# Minibinder design review: NTP pyrophosphohydrolase MazG-like domain

The target is an NTP pyrophosphohydrolase MazG-like domain-containing protein from unclassified Candidatus Altiarchaeales.

Target sequence: MPSLSETQKQVEGYDKKHGWDEDKPSHIVLHMSEELGEISRRILRNEGYKKEDFDPKELGMELTDLLYLTLKLANSFDIRLEDEWNKMWERYKTKTNRS

Starting binder: SEALFNRLDDLAEEYFRRLRQYADLGDAESFDALRRAYNELRAFYLRHRRDGVFGLEELYGLAAPSFAFAREVFPADNA

A model of the two together, with the target as the first chain:
């Protein structure tokens, strides 16, 4: 199973292969906003009207598209998400261990 | 009601479709299409914001900031 660092490298390699590694960060964020909008529409259908139209596989595709874009944005700034992931859990341990 | 949610959902679908197209193309034509879709969704929001429409605040709350950001990304000669 790929690590978060390996997954970032996969996205970087794919973007370079297709000439997408120079996309502006602002346009990456625009794409992320669109994906979140689509996720929200699917969730609202499931929680309200048209529940029969909800398909977890389709949500899974939207979630992985958003994940791809998150990795792509991190790559554009040389952010190592595996390091940030580990730091996040250390912060969370501090929040829950108060005494 | 379900009818209002269905209309909201259709407007939001069109808006996010045009947002994707603008994010891909970045040209004046794709921005104009995005603006028109946003204006339709905004008009719906203003008309129904006190009617308790399921999903309205959630979808408009995503659309409005994303359109504001898209406007800032678009070349300044149209600002």
């Amino acid at each position: 199973m790929p690590s978060l660092s390996e997954t970032q490298k996969q996205v970087e390699g794919y973007d370079k292969k297709h000439g997408w590694d120079e996309d502006k960060p602002s346009h990456i964020v625009l794409h992320m906003s669109e994906e979140l909008g689509e996720i929200s529409r699917r969730i609202l259908r499931n929680e309200g009207y048209k529940k029969e139209d909800f398909d977890p596989k389709e949500l899974g595709m939207e979630l992985t598209d958003l994940l791809y874009l998150t990795l792509k944005l991190a790559n554009s700034f040389d952010i190592r998400l595996e390091d940030e992931w580990n730091k996040m859990w250390e912060r969370y341990k501090t929040k829950t261990n108060r005494s | 009601s379900e009818a209002l949610f269905n209309r909201l959902d259709d407007l939001a679908e069109e808006y996010f479709r045009r947002l994707r197209q603008y994010a891909d193309l970045g040209d004046a034509e794709s921005f104009d299409a995005l603006r028109r879709a946003y204006n339709e969704l905004r008009a719906f929001y203003l008309r129904h914001r006190r009617d308790g429409v399921f999903g309205l605040e959630e979808l408009y709350g995503l659309a409005a900031p994303s359109f504001a950001f898209a406007r800032e990304v678009f070349p300044a000669d149209n600002a």

All structures and binding effects here are computed predictions, not measurements.

## Round 1: Asp9Glu/Leu59Ile

Binder Asp9, in helix 1, forms salt bridges with target Arg41 and Arg45, while Leu59, in helix 3, lies against target Ser40, Arg41 and Leu44. The variant ranks far worse than its parent, the starting design. It yields no reliable pose, so contacts cannot show whether the longer acid or the β-branched isoleucine is responsible.

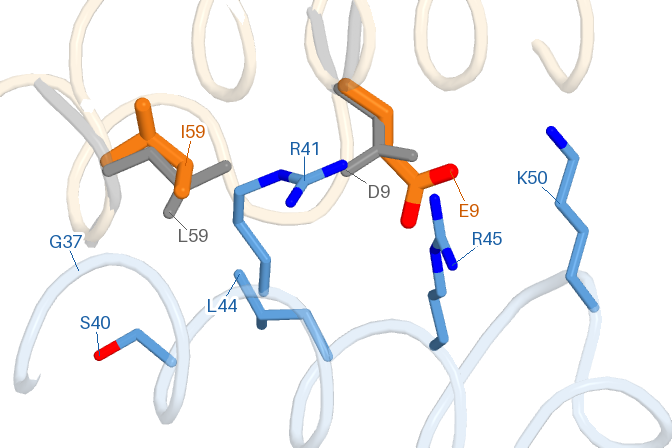
Asp9Glu/Leu59Ile overlaid on the parent's pose near target Arg41, Leu44 and Arg45, with old side chains gray, new ones orange and target residues blue. Only one of the repeated predictions is pictured each time, with dashes for its possible hydrogen bonds; only those that persist from model to model count as bonds in the text.

## Round 2: Ala23Leu/Leu62Phe

Ala23, in binder helix 1, touches target Leu30 and His31 and makes a backbone hydrogen bond with His27. Binder Leu62, in helix 3, contacts target Leu36. Predicted affinity decreases sharply, and the binder cannot be placed with confidence. Both edits add bulk, so crowding is plausible at either site.

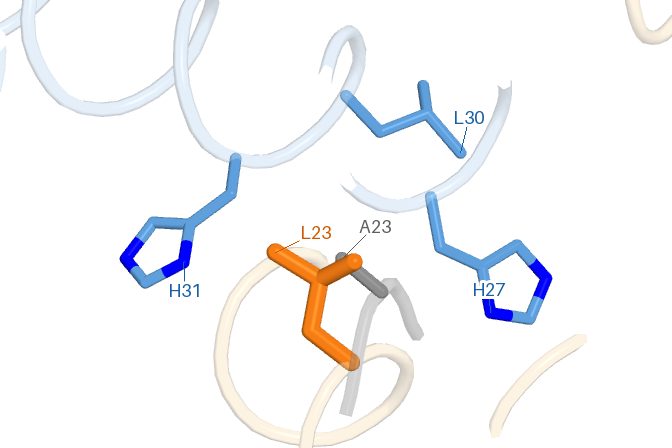
Ala23Leu beside target His27, Leu30 and His31.

## Round 3: Arg35Glu/Phe54Tyr

Binder Arg35, in helix 2, has no consistent target contact. The binder's loop residue Phe54 rests on target Leu44, Glu47, Gly48 and Tyr49. This pair is far superior by the score and becomes the parent.

Tyr54 gives up Glu47 but keeps the other packing and adds hydrogen bonds to the backbone of target Leu44 and Gly48. Its hydroxyl probably satisfies backbone groups exposed where the target helix ends. Binder Glu35 stays off the interface, although an indirect contribution cannot be excluded.

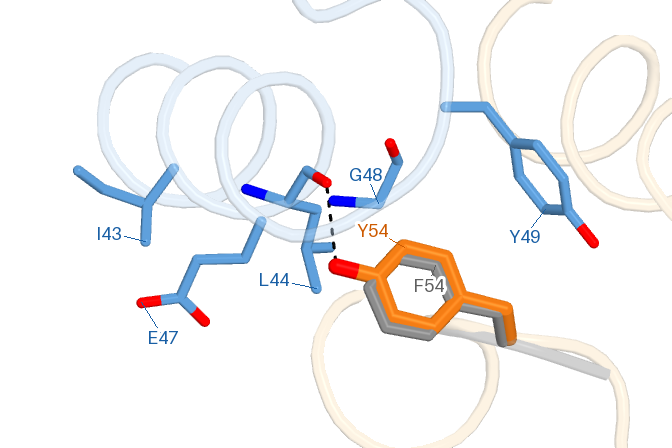
Phe54Tyr with target Leu44, Glu47, Gly48 and Tyr49.

## Round 4: Asn6Asp/Ala23Asn

In binder helix 1, Asn6 grazes target Lys50, and Ala23 sits against target His27, Leu30 and His31. The edits are predicted to be strongly deleterious.

Asp6 gains a salt bridge with Lys50, while Asn23 hydrogen-bonds to the His27 backbone but leaves His31. Binder Leu19 loses target Ser33 and Tyr22 loses Leu30, as binder Ala70 and Phe74 reach Leu30 and His27, respectively. The larger residue at 23 may be shifting the helices.

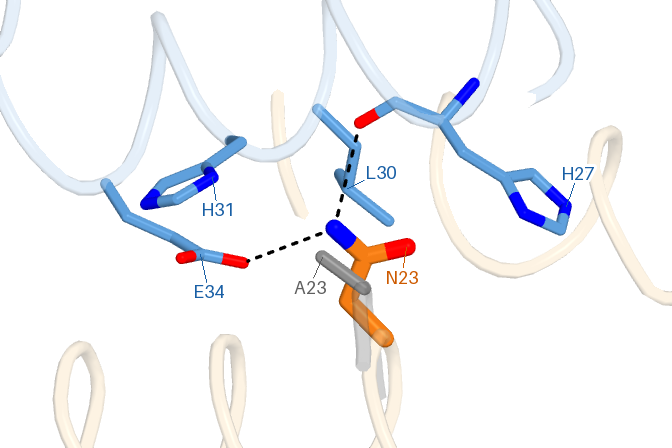
Ala23Asn among target His27, Leu30, His31 and Glu34.

## Round 5: Ala12Thr/Ala23Asn

Both alanines belong to binder helix 1, with Ala12 against target Arg41 and Ala23 against His27, Leu30 and His31. The design ranks far below the parent.

Thr12 only brushes Arg41. Asn23 again lacks the His31 contact, and binder Leu19 again loses target Ser33. The same pattern with a different partner edit suggests that asparagine fits poorly at 23.

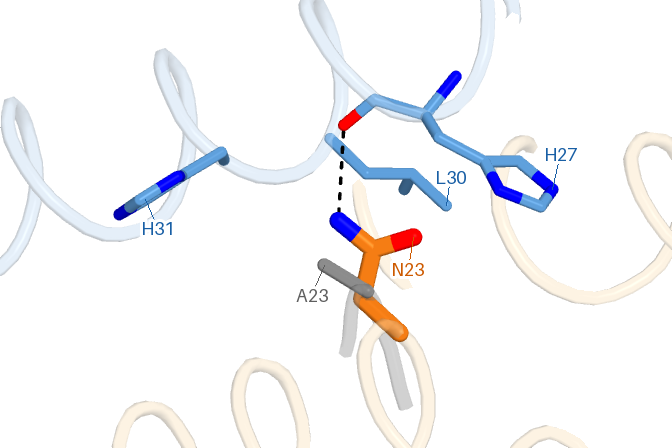
Ala23Asn next to target His27, Leu30 and His31.

## Round 6: Tyr54Trp/Leu59Phe

Binder Tyr54 hydrogen-bonds to the backbone of target Leu44 and Gly48, and binder Leu59 covers target Ser40, Arg41 and Leu44. With these larger side chains, predicted affinity decreases.

Trp54 keeps the Leu44 bond and reaches Glu47, but the Gly48 bond is gone. Phe59 has the same neighbours as leucine, while binder Phe5 comes away from Leu44. Extra ring surface apparently does not make up for these losses.

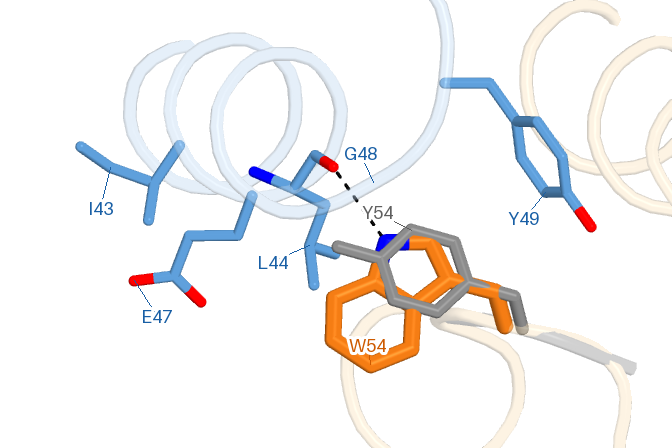
Tyr54Trp with target Leu44, Glu47, Gly48 and Tyr49.

## Round 7: Ala23Leu/Gly55Tyr

Binder Ala23 adjoins target His27, Leu30 and His31, and Gly55, in the binder loop, makes only marginal contact with target Leu44. The variant is far inferior by the score, with no dependable pose. As in round 2, leucine may be too large for position 23, though replacing a flexible glycine could also strain the loop.

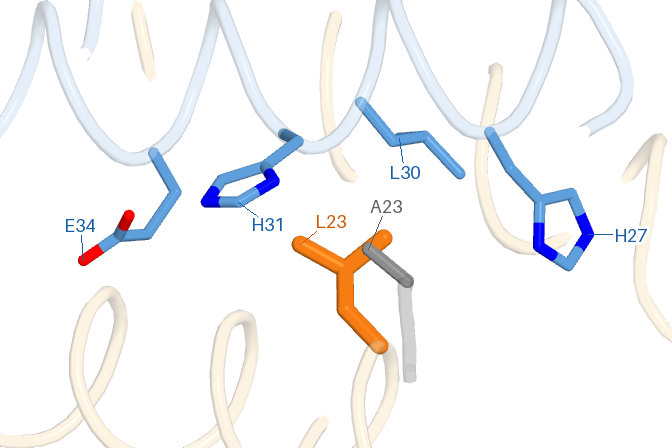
Ala23Leu near target His27, Leu30, His31 and Glu34.

## Round 8: Phe16Trp/Tyr54Gln

Phe16, in binder helix 1, lies over target Glu34 and Gly37. Binder Tyr54 both packs and hydrogen-bonds around target Leu44, Gly48 and Tyr49. Together the edits cause a large decrease in predicted affinity.

Trp16 spreads onto target Ser33, Glu38 and Arg41, whereas Gln54 retains only the Leu44 backbone bond. Losing the ring at 54 is a likely cost, but tryptophan may also be too bulky for its site.

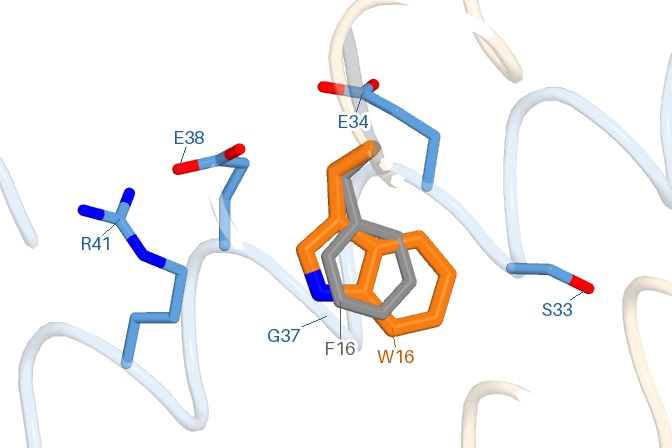
Phe16Trp over target Ser33, Glu34, Gly37, Glu38 and Arg41.

## Round 9: Tyr54Ile/Val73Phe

In the parent, binder Tyr54 engages target Leu44, Gly48 and Tyr49, and Val73, in helix 3, touches target Ser26. The result ranks far worse, and its binding mode is unresolved. Isoleucine has neither a ring nor a side-chain hydrogen-bond donor, which may explain the drop, but Phe73 is not tested separately.

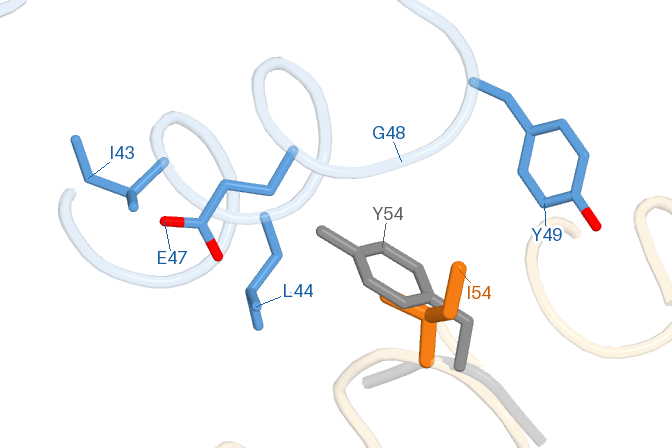
Tyr54Ile beside target Leu44, Glu47, Gly48 and Tyr49.

## Round 10: Leu19Val/Val73Thr

Leu19, in binder helix 1, contacts target Ser33 and Glu34, and binder Val73 meets target Ser26. This combination is predicted to be deleterious.

Val19 trades Ser33 for Leu30, and Thr73 only skims Ser26 and Leu30. A shorter side chain at one site and a more polar one at the other probably loosen the packing.

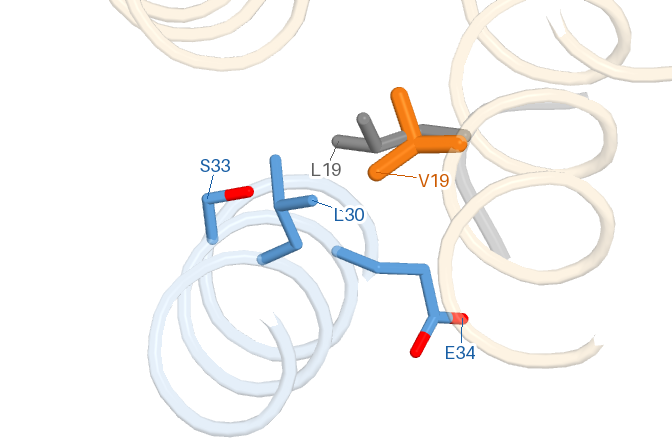
Leu19Val with target Leu30, Ser33 and Glu34.

## Round 11: Ala12Ser/Phe69Leu

Binder Ala12 touches target Arg41, while Phe69, in helix 3, spans target Ser26, Val29 and Leu30. By the score, the variant is inferior to the parent.

Ser12 scarcely reaches Arg41, and Leu69 loses Ser26. Binder Ala23 leaves target Leu30 and Val73 leaves Ser26, although binder Asn6 gains a hydrogen bond to target Lys50. The broad ring at 69 may be what holds this largely hydrophobic patch together.

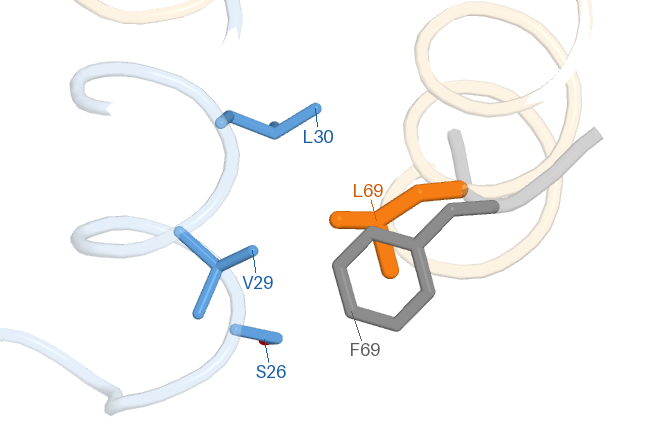
Phe69Leu against target Ser26, Val29 and Leu30.

## Round 12: Asp9Glu/Leu59Ile

The round 1 edits are now made on the round 3 parent, where binder Asp9 still pairs with target Arg41 and Arg45, and Leu59 contacts Ser40, Arg41 and Leu44. The design ranks worse.

Glu9 preserves both salt bridges, but Ile59 touches only Leu44, and binder Glu13 loses its salt bridge to Arg41. Branching close to the backbone may deny isoleucine the reach of leucine, and the longer acid may disturb Arg41.

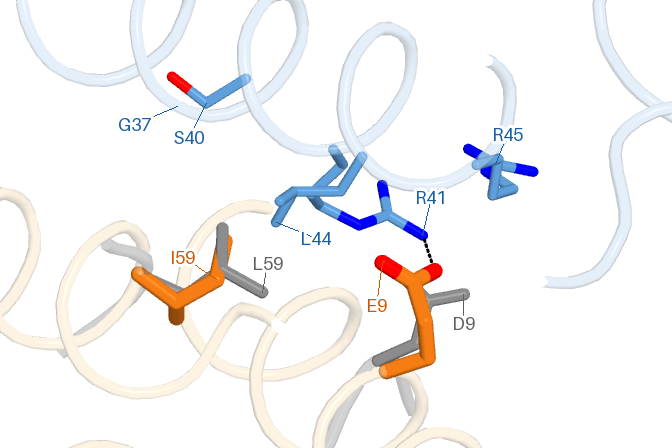
Asp9Glu/Leu59Ile near target Ser40, Arg41, Leu44 and Arg45.

## Round 13: Leu19Lys/Leu59Pro

Binder Leu19 lies on target Ser33 and Glu34, and binder Leu59 on Ser40, Arg41 and Leu44. Predicted affinity decreases steeply, and no trustworthy complex emerges. Proline could distort helix 3, while lysine puts a charge at a packing position, so either edit might be responsible.

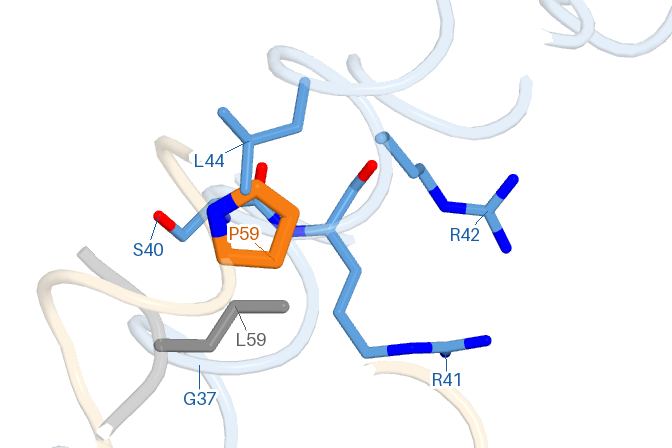
Leu59Pro overlaid on the parent's pose near target Ser40, Arg41 and Leu44.

## Round 14: Phe5Ile/Glu58Ile

Phe5, in binder helix 1, nestles against target Leu44, Arg45 and Tyr49. Binder Glu58, in helix 3, also contacts Leu44. The prediction for this pair is strongly deleterious.

Ile5 has no persistent target contact, and Ile58 just grazes Ser40 and Leu44. Binder Tyr54 loses both hydrogen bonds to the target backbone, and Leu59 loses Ser40. The residues around target Leu44 appear to support one another.

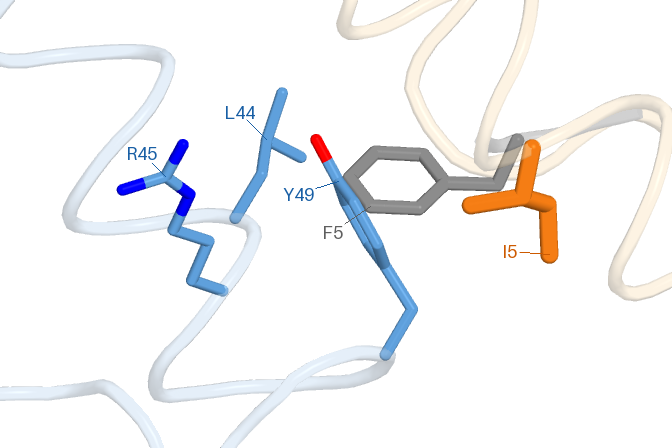
Phe5Ile by target Leu44, Arg45 and Tyr49.

## Round 15: Ala12Thr/Glu13Arg

Binder Ala12 and Glu13 both lie against target Arg41, with Glu13 also forming a salt bridge to it. The edits are predicted to be neutral, and the parent stays.

Thr12 makes little contact, while Arg13 still packs against Arg41 despite their like charges. Binder Asn6 gains a hydrogen bond to target Lys50. The Glu13 salt bridge seems dispensable, and the tolerance of Thr12 points further to Asn23 as the problem in round 5.

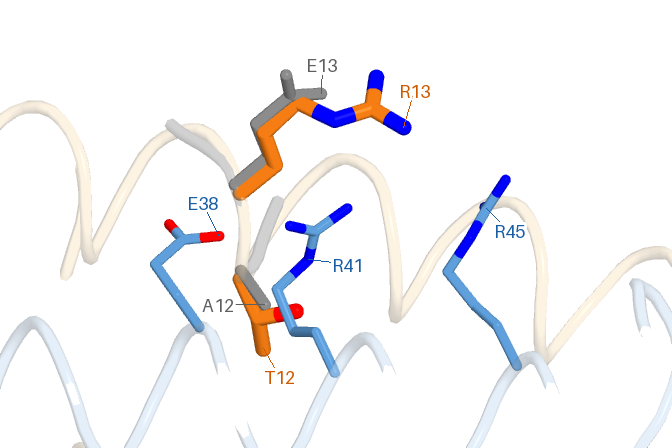
Ala12Thr/Glu13Arg with target Glu38, Arg41 and Arg45.

## Round 16: Glu13Arg/Phe16Leu

Binder Glu13 pairs with target Arg41, and binder Phe16 covers target Glu34 and Gly37. Predicted affinity increases, and this variant becomes the parent.

Leu16 keeps those contacts and adds Glu38 and Arg41, while Arg13 again sits close to Arg41. Binder Asn6 bonds to target Lys50, and Phe5 loses Leu44. Since Arg13 is part of a neutral pair in round 15, leucine's fit over Gly37 is the likelier source of the gain, though it is never tested alone.

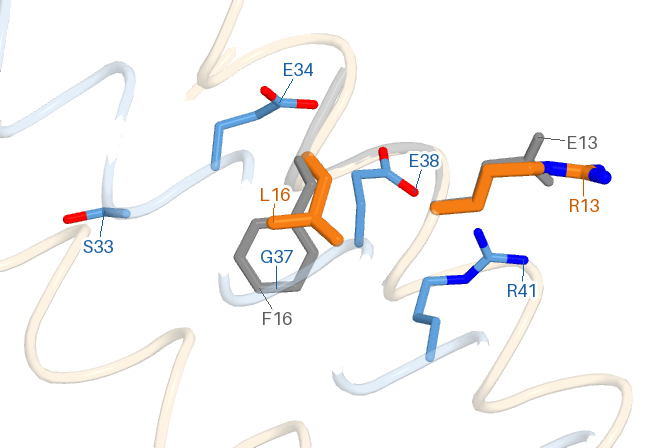
Glu13Arg/Phe16Leu along target Glu34, Gly37, Glu38 and Arg41.

## Round 17: Asp9Glu/Leu16Ile

Binder Asp9 bridges target Arg41 and Arg45, and binder Leu16 contacts Glu34, Gly37, Glu38 and Arg41. Against the new parent, the variant ranks far worse.

Glu9 keeps its salt bridges and adds packing, but Ile16 loses Arg41. The salt bridges from binder Glu2 to target Lys50 and from binder Arg20 to target Glu35 disappear. In exchange, Glu2 makes a backbone hydrogen bond with target Tyr49 and binder Phe5 regains Leu44. Helix 1 may have shifted, but these mixed changes do not fully explain so large a drop.

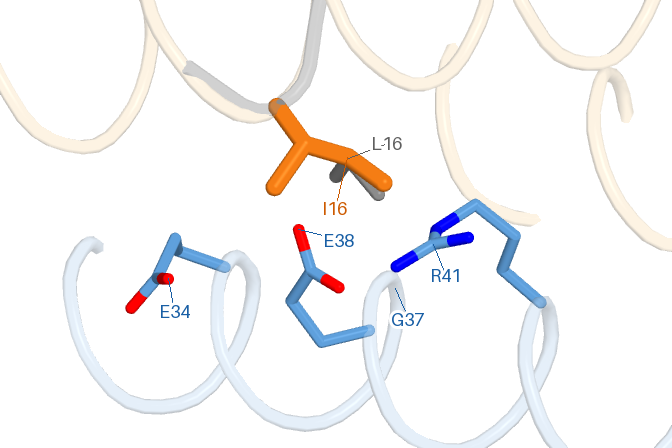
Leu16Ile over target Glu34, Gly37, Glu38 and Arg41.

## Round 18: Tyr22Ser/Ala76Glu

Tyr22, in binder helix 1, rests on target Leu30, and Ala76, in helix 3, lightly touches target Lys24. The design is inferior by the score.

Neither new residue holds a target contact. Binder Val73 and Phe74 move onto Leu30, and Phe74 onto His27. Meanwhile, binder Ala23 and Asp77 lose their hydrogen bonds with His27, and Asp77 its salt bridge to Lys24. Removing the ring may let this end repack less favourably.

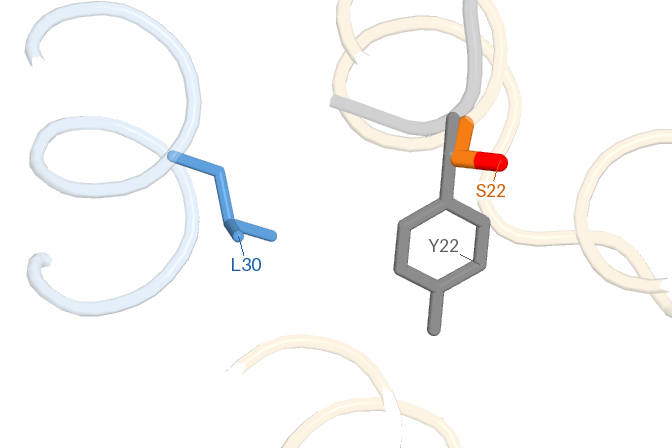
Tyr22Ser beside target Leu30.

## The final design and what the target favours

The best design comes from round 16 and carries Glu13Arg/Phe16Leu/Arg35Glu/Phe54Tyr. It ranks far better than the start, with a confidently predicted interface.

Final binder: SEALFNRLDDLAREYLRRLRQYADLGDAESFDALERAYNELRAFYLRHRRDGVYGLEELYGLAAPSFAFAREVFPADNA

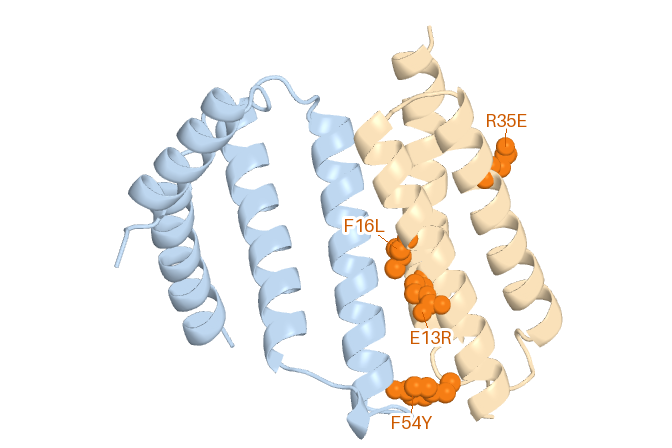
The final complex, with the target pale blue, the binder pale orange and side chains that differ from the start as orange spheres.

Every round pairs two edits, so preferences at single positions are inferences. Around target Leu44, Gly48 and Tyr49, the predictions favour tyrosine at binder position 54, which combines ring packing with hydrogen bonds to the backbone. They also favour keeping binder Phe5 and Leu59 alongside it.

Along the middle of the target helix, from Ser33 to Arg41, leucine is preferred at binder positions 16 and 19. Variants with β-branched replacements at 16, 19 or 59 all rank worse. Binder Asp9 suits target Arg41 and Arg45, and every variant with Glu9 falls behind its parent. Position 13 tolerates either charge, while binder Arg20 complements target Glu34 and Glu35.

Around target Leu30, the predictions favour aromatic rings at binder positions 22 and 69 and a small alanine at 23, where all leucine and asparagine variants rank far worse. Overall, they argue against added bulk at close contacts, the removal of these rings, and new salt bridges that come at the expense of packing.